Shaping a minibinder against a winged helix-turn-helix regulator

The target is a winged helix-turn-helix transcriptional regulator from Paenarthrobacter, possibly one domain of a larger protein.

Target sequence: MGGKIRLEDRECPLSTALGYVGEWWTMLILHDCFDSYSRFDQFQENIGLSSSMLTSRLRVLVEQGLLEKRPYQSNPPRHEYILTEKGRSLRPVLVAMAAWSNSRLDPSERAMILVDSETGMEVEPVLVDRTSGRRVDDQAHAFTAGPAASPAMRARYSARANDGSH

Starting minibinder, 86 residues: MLSLYERIIASFDREKAANPDENPLDIFLRVAERLEREALASGDNPYVASVMKEGGVSEYEALFLIAESAADALEKRYGRIFSASQ

Co-folded model of the target and the binder:
Amino acid sequence: MGGKIRLEDRECPLSTALGYVGEWWTMLILHDCFDSYSRFDQFQENIGLSSSMLTSRLRVLVEQGLLEKRPYQSNPPRHEYILTEKGRSLRPVLVAMAAWSNSRLDPSERAMILVDSETGMEVEPVLVDRTSGRRVDDQAHAFTAGPAASPAMRARYSARANDGSH
Amino acid sequence: MLSLYERIIASFDREKAANPDENPLDIFLRVAERLEREALASGDNPYVASVMKEGGVSEYEALFLIAESAADALEKRYGRIFSASQ
Repeated sequence: MGGKIRLEDRECPLSTALGYVGEWWTMLILHDCFDSYSRFDQFQENIGLSSSMLTSRLRVLVEQGLLEKRPYQSNPPRHEYILTEKGRSLRPVLVAMAAWSNSRLDPSERAMILVDSETGMEVEPVLVDRTSGRRVDDQAHAFTAGPAASPAMRARYSARANDGSH
Repeated sequence: MLSLYERIIASFDREKAANPDENPLDIFLRVAERLEREALASGDNPYVASVMKEGGVSEYEALFLIAESAADALEKRYGRIFSASQ
């Protein structure tokens, strides 16, 4: 039931992203890793997941290539979990998610904020196009069929392109 | 008396046989969390205590080491288990 995916959902980049970050614990563990936590006991203390949950989730993150498991002790065997380049590339996603949640709060109600490390001032992250510097997280920007789109994906967006009014 | 490790393996085997099309990650988590909760509730699991003593580790770390060992054994037996679902 929950594992059945429509054909167009298989090629959607949001479906791909949710395969990595669609579980609630993923961003919490990755956030700890960005804060330089790397060990099971640190994740347990910070997040409060059970040992079996952490076993399962850390193994998934390693299998996905987001974390690398490194031994640092042999008796007992203990490991660190370190962000890979792929894992580090999720920081903008984490930042955007936290910013969205904080945007629903008065500033005085925010428990964790993103700041400029030099000034200590809270910043408001936005998504911009690298080339133009313009915001792309607004209504002036839209998804459309890409070069690898299936016929179904092309059909989804061809009516909008033919409309010409948007 | 089966150790917590052996109970995780045996319970996974039964659940996998009963649910051949279920995502094995979901089976592992369901089985391991239940048995971990039972071990904590009993307050005196001798296998957990033995791991704590031998390793000089907390109860939660002992449970993590046991779950890790069970996960390794199950992947050897069944292949990949800890792939994220889509």

The site centers on the target helix running from Ser51 to Gln64, with Phe40, Gln44, Lys69 and Arg78 nearby. The binder meets it with its second and fourth helices and its tail. All structures and outcomes here are computed, with no affinity measurements behind them.

Each step changes the running best and is compared with it. Changed residues are always the binder's, and the residues they touch are the target's.

What does glycine in place of Ala71 do? This fourth-helix alanine rests against target Arg59.

Result: Predicted affinity decreases. Glycine hardly reaches Arg59, and binder Glu68 loses its salt bridge to that arginine while gaining a hydrogen bond to target Tyr81. Losing the methyl group probably costs both packing and helix stability.

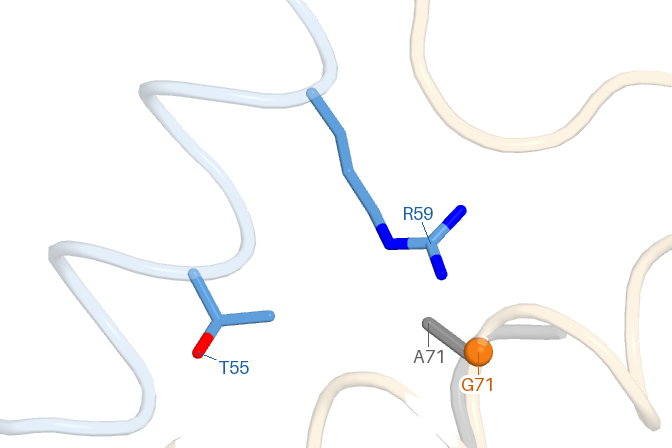
Glycine in place of Ala71 near Thr55 and Arg59, with the old side chain gray, the new one orange and target residues blue. Throughout, dashed lines are the polar contacts of just the one model drawn; some don't hold up in repeat predictions, and the text doesn't count them.

How do leucine in place of Ala84 and isoleucine in place of Gln86 fare together? In the tail, Ala84 touches target Gln64, while Gln86 has no lasting partner.

Result: The pair outperforms the starting design in silico and becomes the running best. Leu84 lies against Glu23 and Val60, Ile86 grazes Gly19, and binder Phe82 also reaches Val60. Extra nonpolar cover over Val60 may explain the gain, though neither change is tested alone.

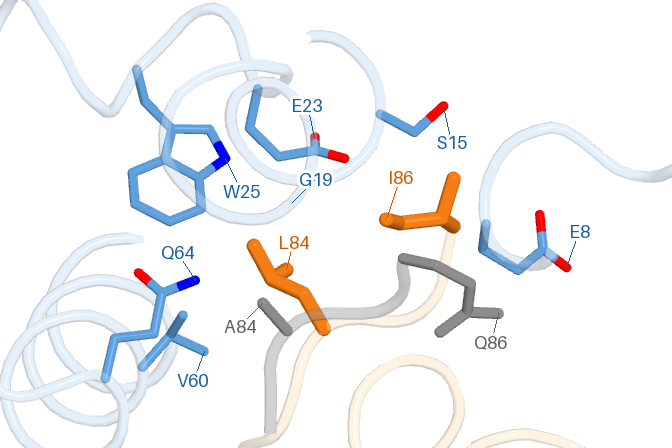
Leucine in place of Ala84 and isoleucine in place of Gln86, near target Gly19, Glu23, Val60 and Gln64.

What follows from alanine in place of Glu36? This second-helix glutamate hydrogen-bonds to the backbone of target Ser51 and Ser52 and to the Ser52 side chain.

Result: Predicted binding is reduced. Alanine keeps none of these contacts, and binder Tyr60 loses its backbone hydrogen bond to Ser51, although binder Glu33 gains a bond to Ser52. A carboxylate likely suits the exposed backbone NH groups at the start of the target helix.

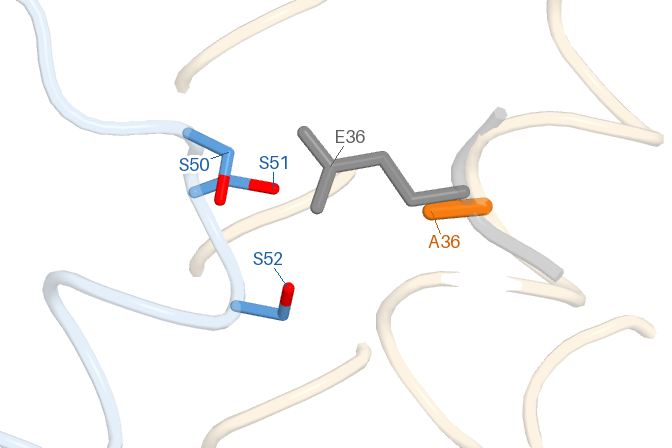
Alanine in place of Glu36, beside target Ser50, Ser51 and Ser52.

What about tryptophan in place of Ala71, with isoleucine in place of Leu84? Ala71 meets target Arg59, and Leu84 meets Glu23 and Val60.

Result: The combination is computed to be strongly unfavorable, and the binder cannot be placed reliably. Tryptophan may crowd Arg59, but its effect cannot be separated from the isoleucine's.

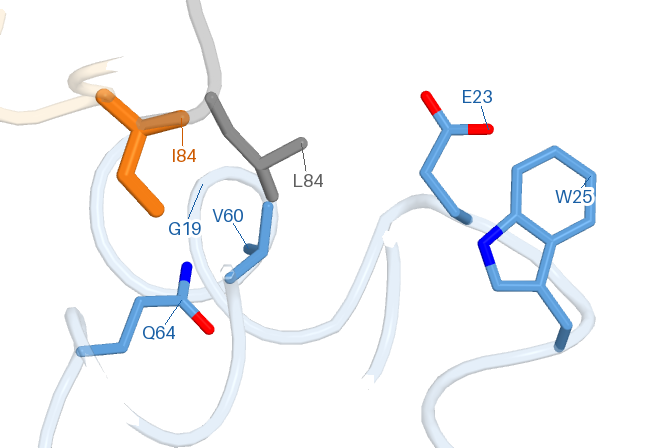
Isoleucine in place of Leu84, near target Glu23, Val60 and Gln64.

What comes of histidine in place of Glu36 and leucine in place of Phe64? Glu36 bonds to target Ser51 and Ser52, while Phe64, on the fourth helix, starts out against Phe40, Leu54, Thr55 and Leu58.

Result: Predicted affinity decreases sharply, leaving no trustworthy model of the complex. The pair removes both a hydrogen-bonding carboxylate and a large nonpolar ring, and either loss could be responsible.

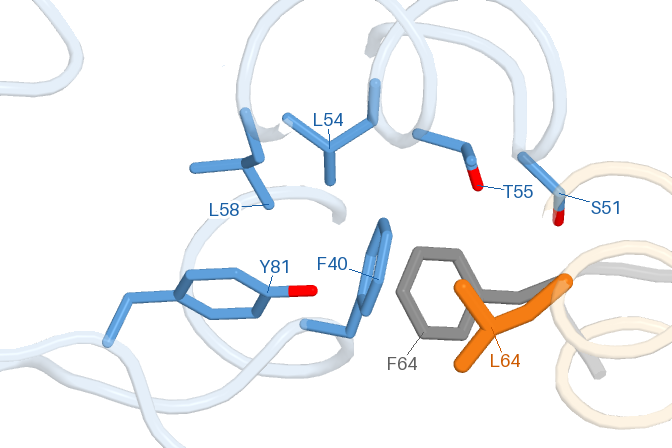
Leucine in place of Phe64, among target Phe40, Leu54, Thr55 and Leu58.

How does histidine in place of Phe82 behave? This tail phenylalanine lies across target Ser56, Arg59 and Val60.

Result: It underperforms in silico by a wide margin. Histidine touches the same residues, but binder Phe28 leaves Thr55 and binder Glu68 loses a backbone hydrogen bond with Arg59. A smaller, more polar ring is probably a poorer cover for this patch.

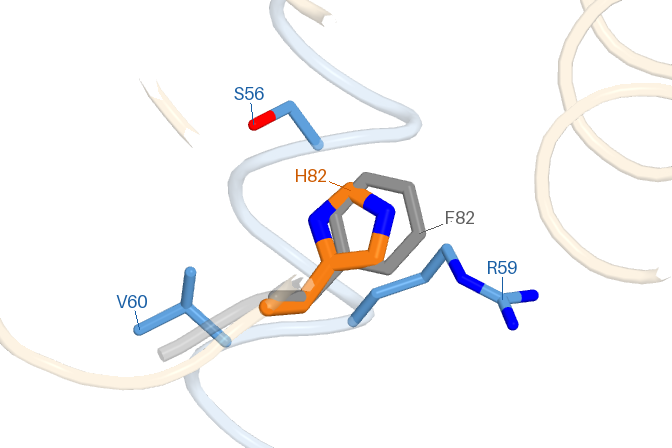
Histidine in place of Phe82, over target Ser56, Arg59 and Val60.

What is the effect of arginine in place of Glu61? This fourth-helix glutamate touches target Phe40 and forms a salt bridge with Arg78.

Result: Predicted binding is greatly reduced. The new arginine sits against Arg78, positive charge beside positive charge. Binder Phe64 loses Leu54 and Leu58, and binder Phe28 loses Thr55, suggesting that repulsion disturbs the wider interface.

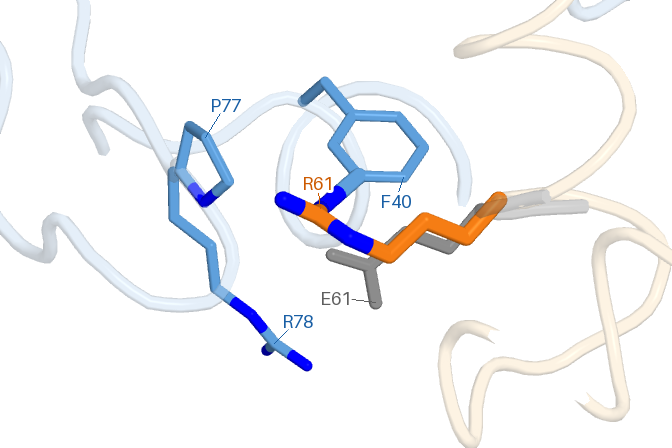
Arginine in place of Glu61, near target Phe40, Pro77 and Arg78.

And arginine in place of Glu75? This glutamate, late in the fourth helix, forms a salt bridge with target Arg59.

Result: The change is computed to be highly unfavorable, and no dependable binding arrangement emerges. The reversal presumably turns attraction to Arg59 into repulsion.

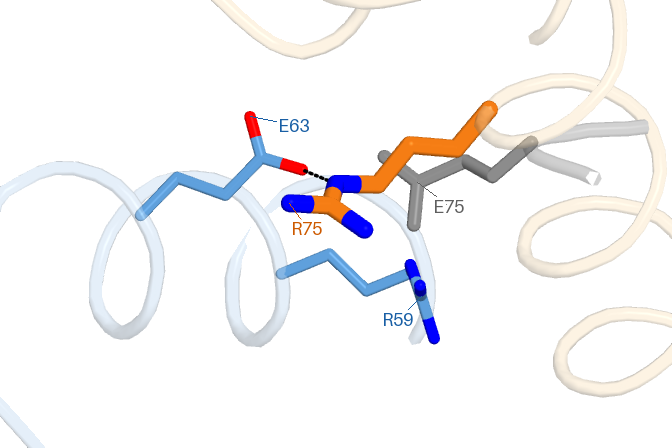
Arginine in place of Glu75, near target Arg59 and Glu63.

What happens with asparagine in place of Ala32 and threonine in place of Asp72? Ala32, on the second helix, makes a backbone hydrogen bond with target Ser52, and Asp72, on the fourth, a salt bridge with Arg59.

Result: This design underperforms in silico. Asn32 rests on Ser52, Thr72 hydrogen-bonds to Arg59, and binder Glu33 loses its bond to Ser50. Trading a charged partner of Arg59 for a neutral one may be the cost, but the asparagine could also contribute.

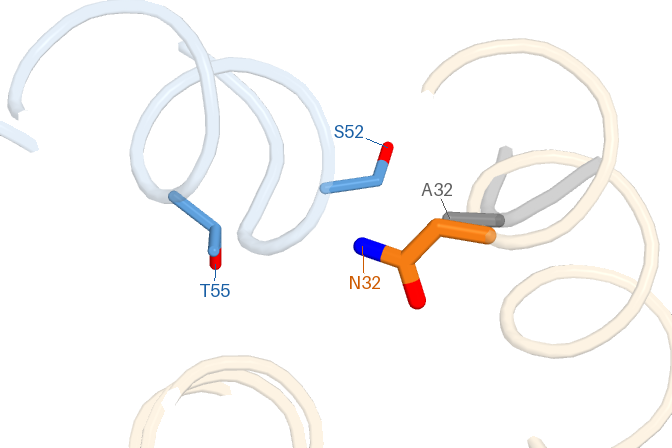
Asparagine in place of Ala32, beside target Ser52 and Thr55.

Where does alanine in place of Val57 lead? This loop valine only brushes target Pro76 and Arg78.

Result: Predicted affinity increases, and the change is carried forward. Alanine itself just skims Arg78, but binder Gly55 gains a backbone hydrogen bond to it, binder Phe64 reaches Tyr81, and binder Leu29 meets Ser52. The smaller side chain may let the loop settle closer.

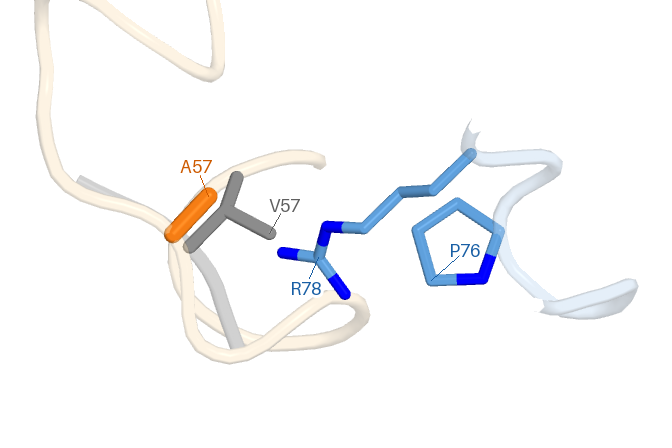
Alanine in place of Val57, near target Pro76 and Arg78.

What does aspartate in place of Tyr60 bring? This fourth-helix tyrosine leans on target Phe40 and has a backbone hydrogen bond with Ser51.

Result: Predicted binding is essentially unchanged, so tyrosine stays. Aspartate keeps both contacts and adds Gln44, while binder Ala32 loses its bond to Ser52. The backbone may matter more here than the side chain.

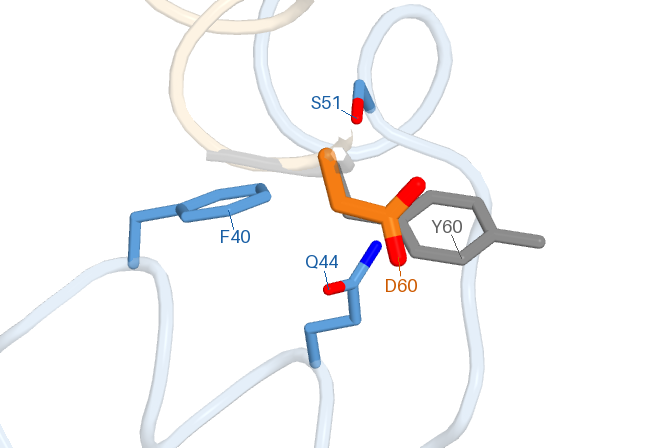
Aspartate in place of Tyr60, near target Phe40, Gln44 and Ser51.

How do valine in place of Phe64 and leucine in place of Ile86 turn out? Phe64 now touches target Phe40, Thr55, Leu58 and Tyr81, while Ile86 has no persistent contact.

Result: Predicted affinity decreases steeply. Val64 retains only Phe40, Leu86 finds no partner, and binder Phe28 loses Thr55. The lost ring is the likelier cause, though this step alone cannot show it.

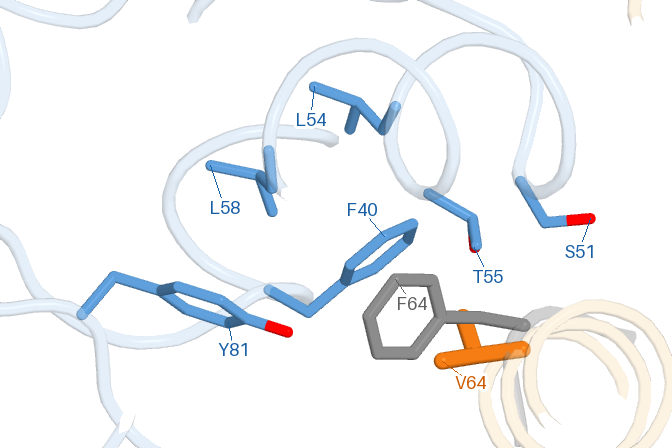
Valine in place of Phe64, among target Phe40, Thr55, Leu58 and Tyr81.

What about histidine in place of Tyr60, the residue touching target Phe40 and bonded through the backbone to Ser51?

Result: Predicted binding is about the same, and the running best stands. Histidine trades Phe40 for a hydrogen bond to Gln44 and keeps the Ser51 bond. As with aspartate, that preserved backbone contact may explain the tolerance.

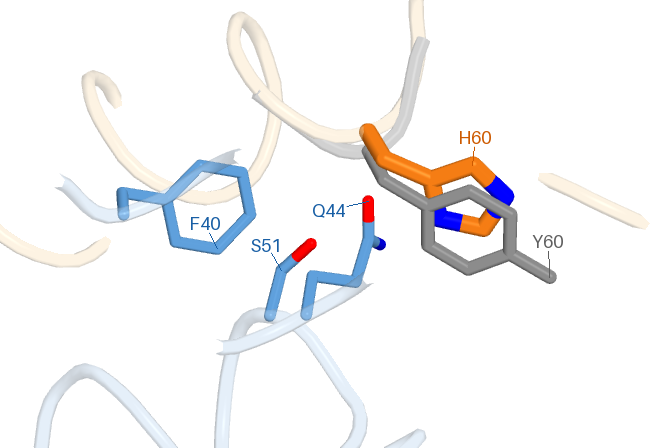
Histidine in place of Tyr60, near target Phe40, Gln44 and Ser51.

What does threonine in place of Phe82 do where the ring covers target Ser56, Arg59 and Val60?

Result: The design underperforms heavily in silico, and its position on the target is uncertain. Like histidine, threonine is smaller and more polar than phenylalanine, and it probably cannot cover the patch as well.

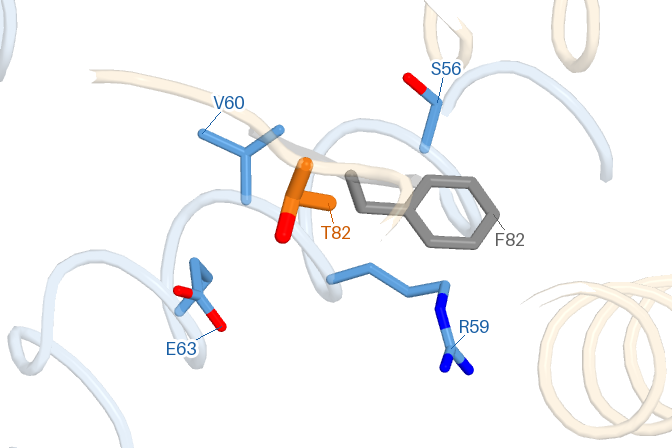
Threonine in place of Phe82, near target Ser56, Arg59, Val60 and Glu63.

How do glutamate in place of Asp72 and methionine in place of Phe82 perform? Asp72 pairs with target Arg59, and Phe82 spans Ser56, Arg59 and Val60.

Result: Together they are computed to be very unfavorable, with no credible docked structure. Charge and nonpolar character are preserved, so shape may matter. The other Phe82 variants cast suspicion on methionine without clearing glutamate.

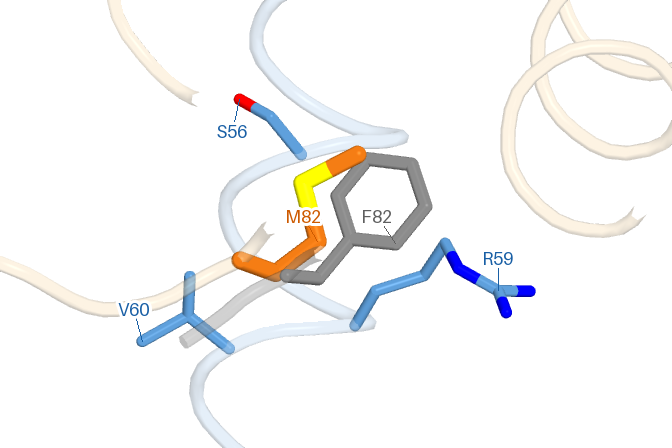
Methionine in place of Phe82, over target Ser56, Arg59 and Val60.

What does valine in place of Phe64 do by itself? The ring contacts target Phe40, Thr55, Leu58 and Tyr81.

Result: Predicted binding is severely reduced. Valine touches Phe40 and Ser51 but misses Thr55, Leu58 and Tyr81, apparently too short to fill the space. This change alone is enough to account for the earlier loss alongside Leu86.

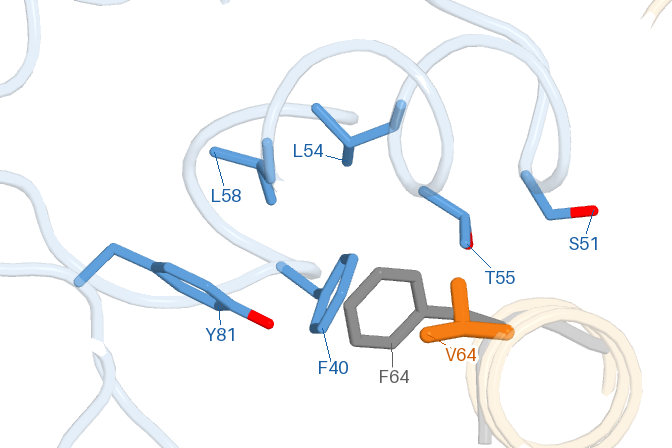
Valine in place of Phe64, near target Phe40, Ser51, Thr55, Leu58 and Tyr81.

What follows from phenylalanine in place of Ala67? This fourth-helix alanine touches target Thr55.

Result: Predicted binding is improved, and this design becomes the running best. The ring spreads over Ser51, Ser52 and Thr55. The added buried surface seems to outweigh the contacts that binder Leu29 and Ala32 lose with Ser52, and binder Glu33 with Ser50.

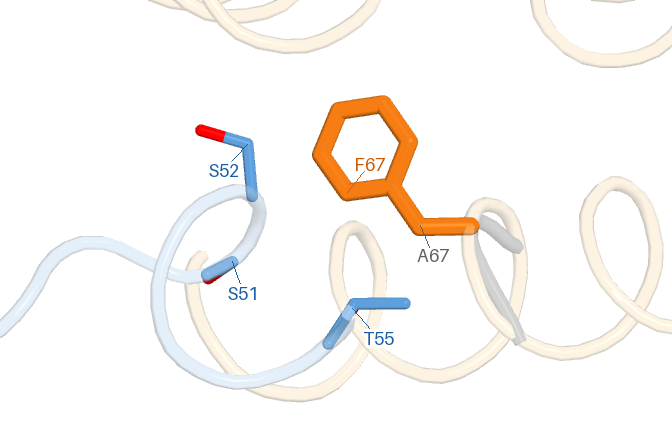
Phenylalanine in place of Ala67, against target Ser51, Ser52 and Thr55.

What happens with glutamate in place of Ala32 and serine in place of Glu61? Ala32 now only grazes target Ser52, while Glu61 touches Phe40 and pairs with Arg78.

Result: Predicted affinity decreases drastically, and the complex cannot be modelled with confidence. Serine cannot form the salt bridge and glutamate may crowd the target helix, but their shares are unknown.

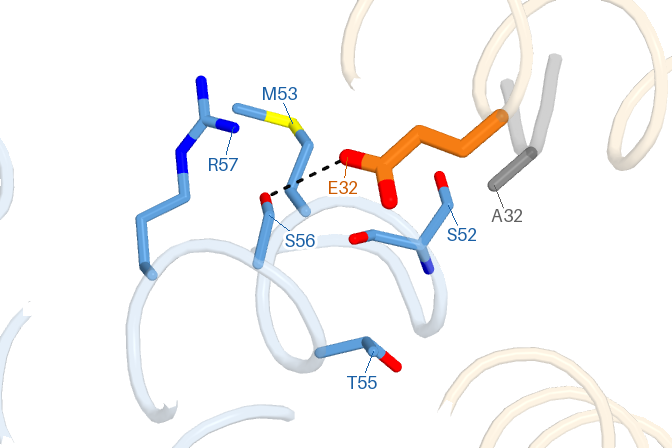
Glutamate in place of Ala32, near target Ser52, Met53, Thr55 and Ser56.

The best design overall carries alanine in place of Val57, phenylalanine in place of Ala67, leucine in place of Ala84 and isoleucine in place of Gln86. It far outperforms the start in silico, with a confidently predicted interface.

Final sequence: MLSLYERIIASFDREKAANPDENPLDIFLRVAERLEREALASGDNPYVASVMKEGGASEYEALFLIFESAADALEKRYGRIFSLSI

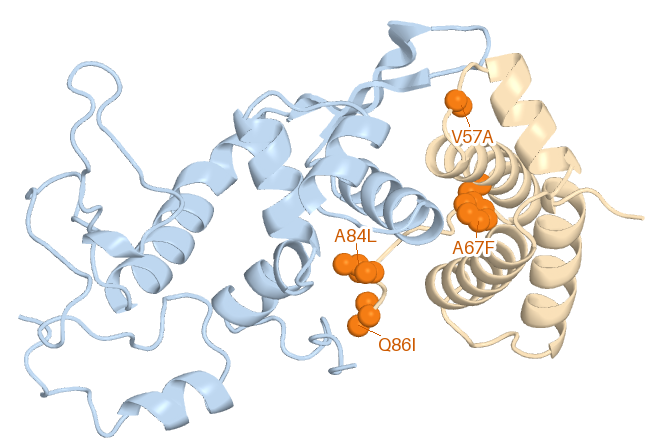
The whole final complex, with the target pale blue, the binder pale orange and side chains that differ from the start as orange spheres.

What does this target want from a binder? The predictions favor large nonpolar rings along its central helix: binder Phe64 against Phe40, Thr55 and Leu58, Phe67 over Ser51, Ser52 and Thr55, and Phe82 across Ser56, Arg59 and Val60. Binder Leu84, introduced with Ile86, adds cover on Val60.

They also favor acidic side chains: binder Glu36 at the start of that helix, Glu61 facing target Arg78, and Glu68, Asp72 and Glu75 around target Arg59, although Glu68 is never varied and Asp72 never alone. Alanine suits binder positions 57 and 71, while position 60 accepts tyrosine, aspartate or histidine. The predictions argue against positive charge facing the target's arginines, smaller or more polar replacements for Phe64 and Phe82, removing the Glu36 carboxylate, and glycine at binder position 71.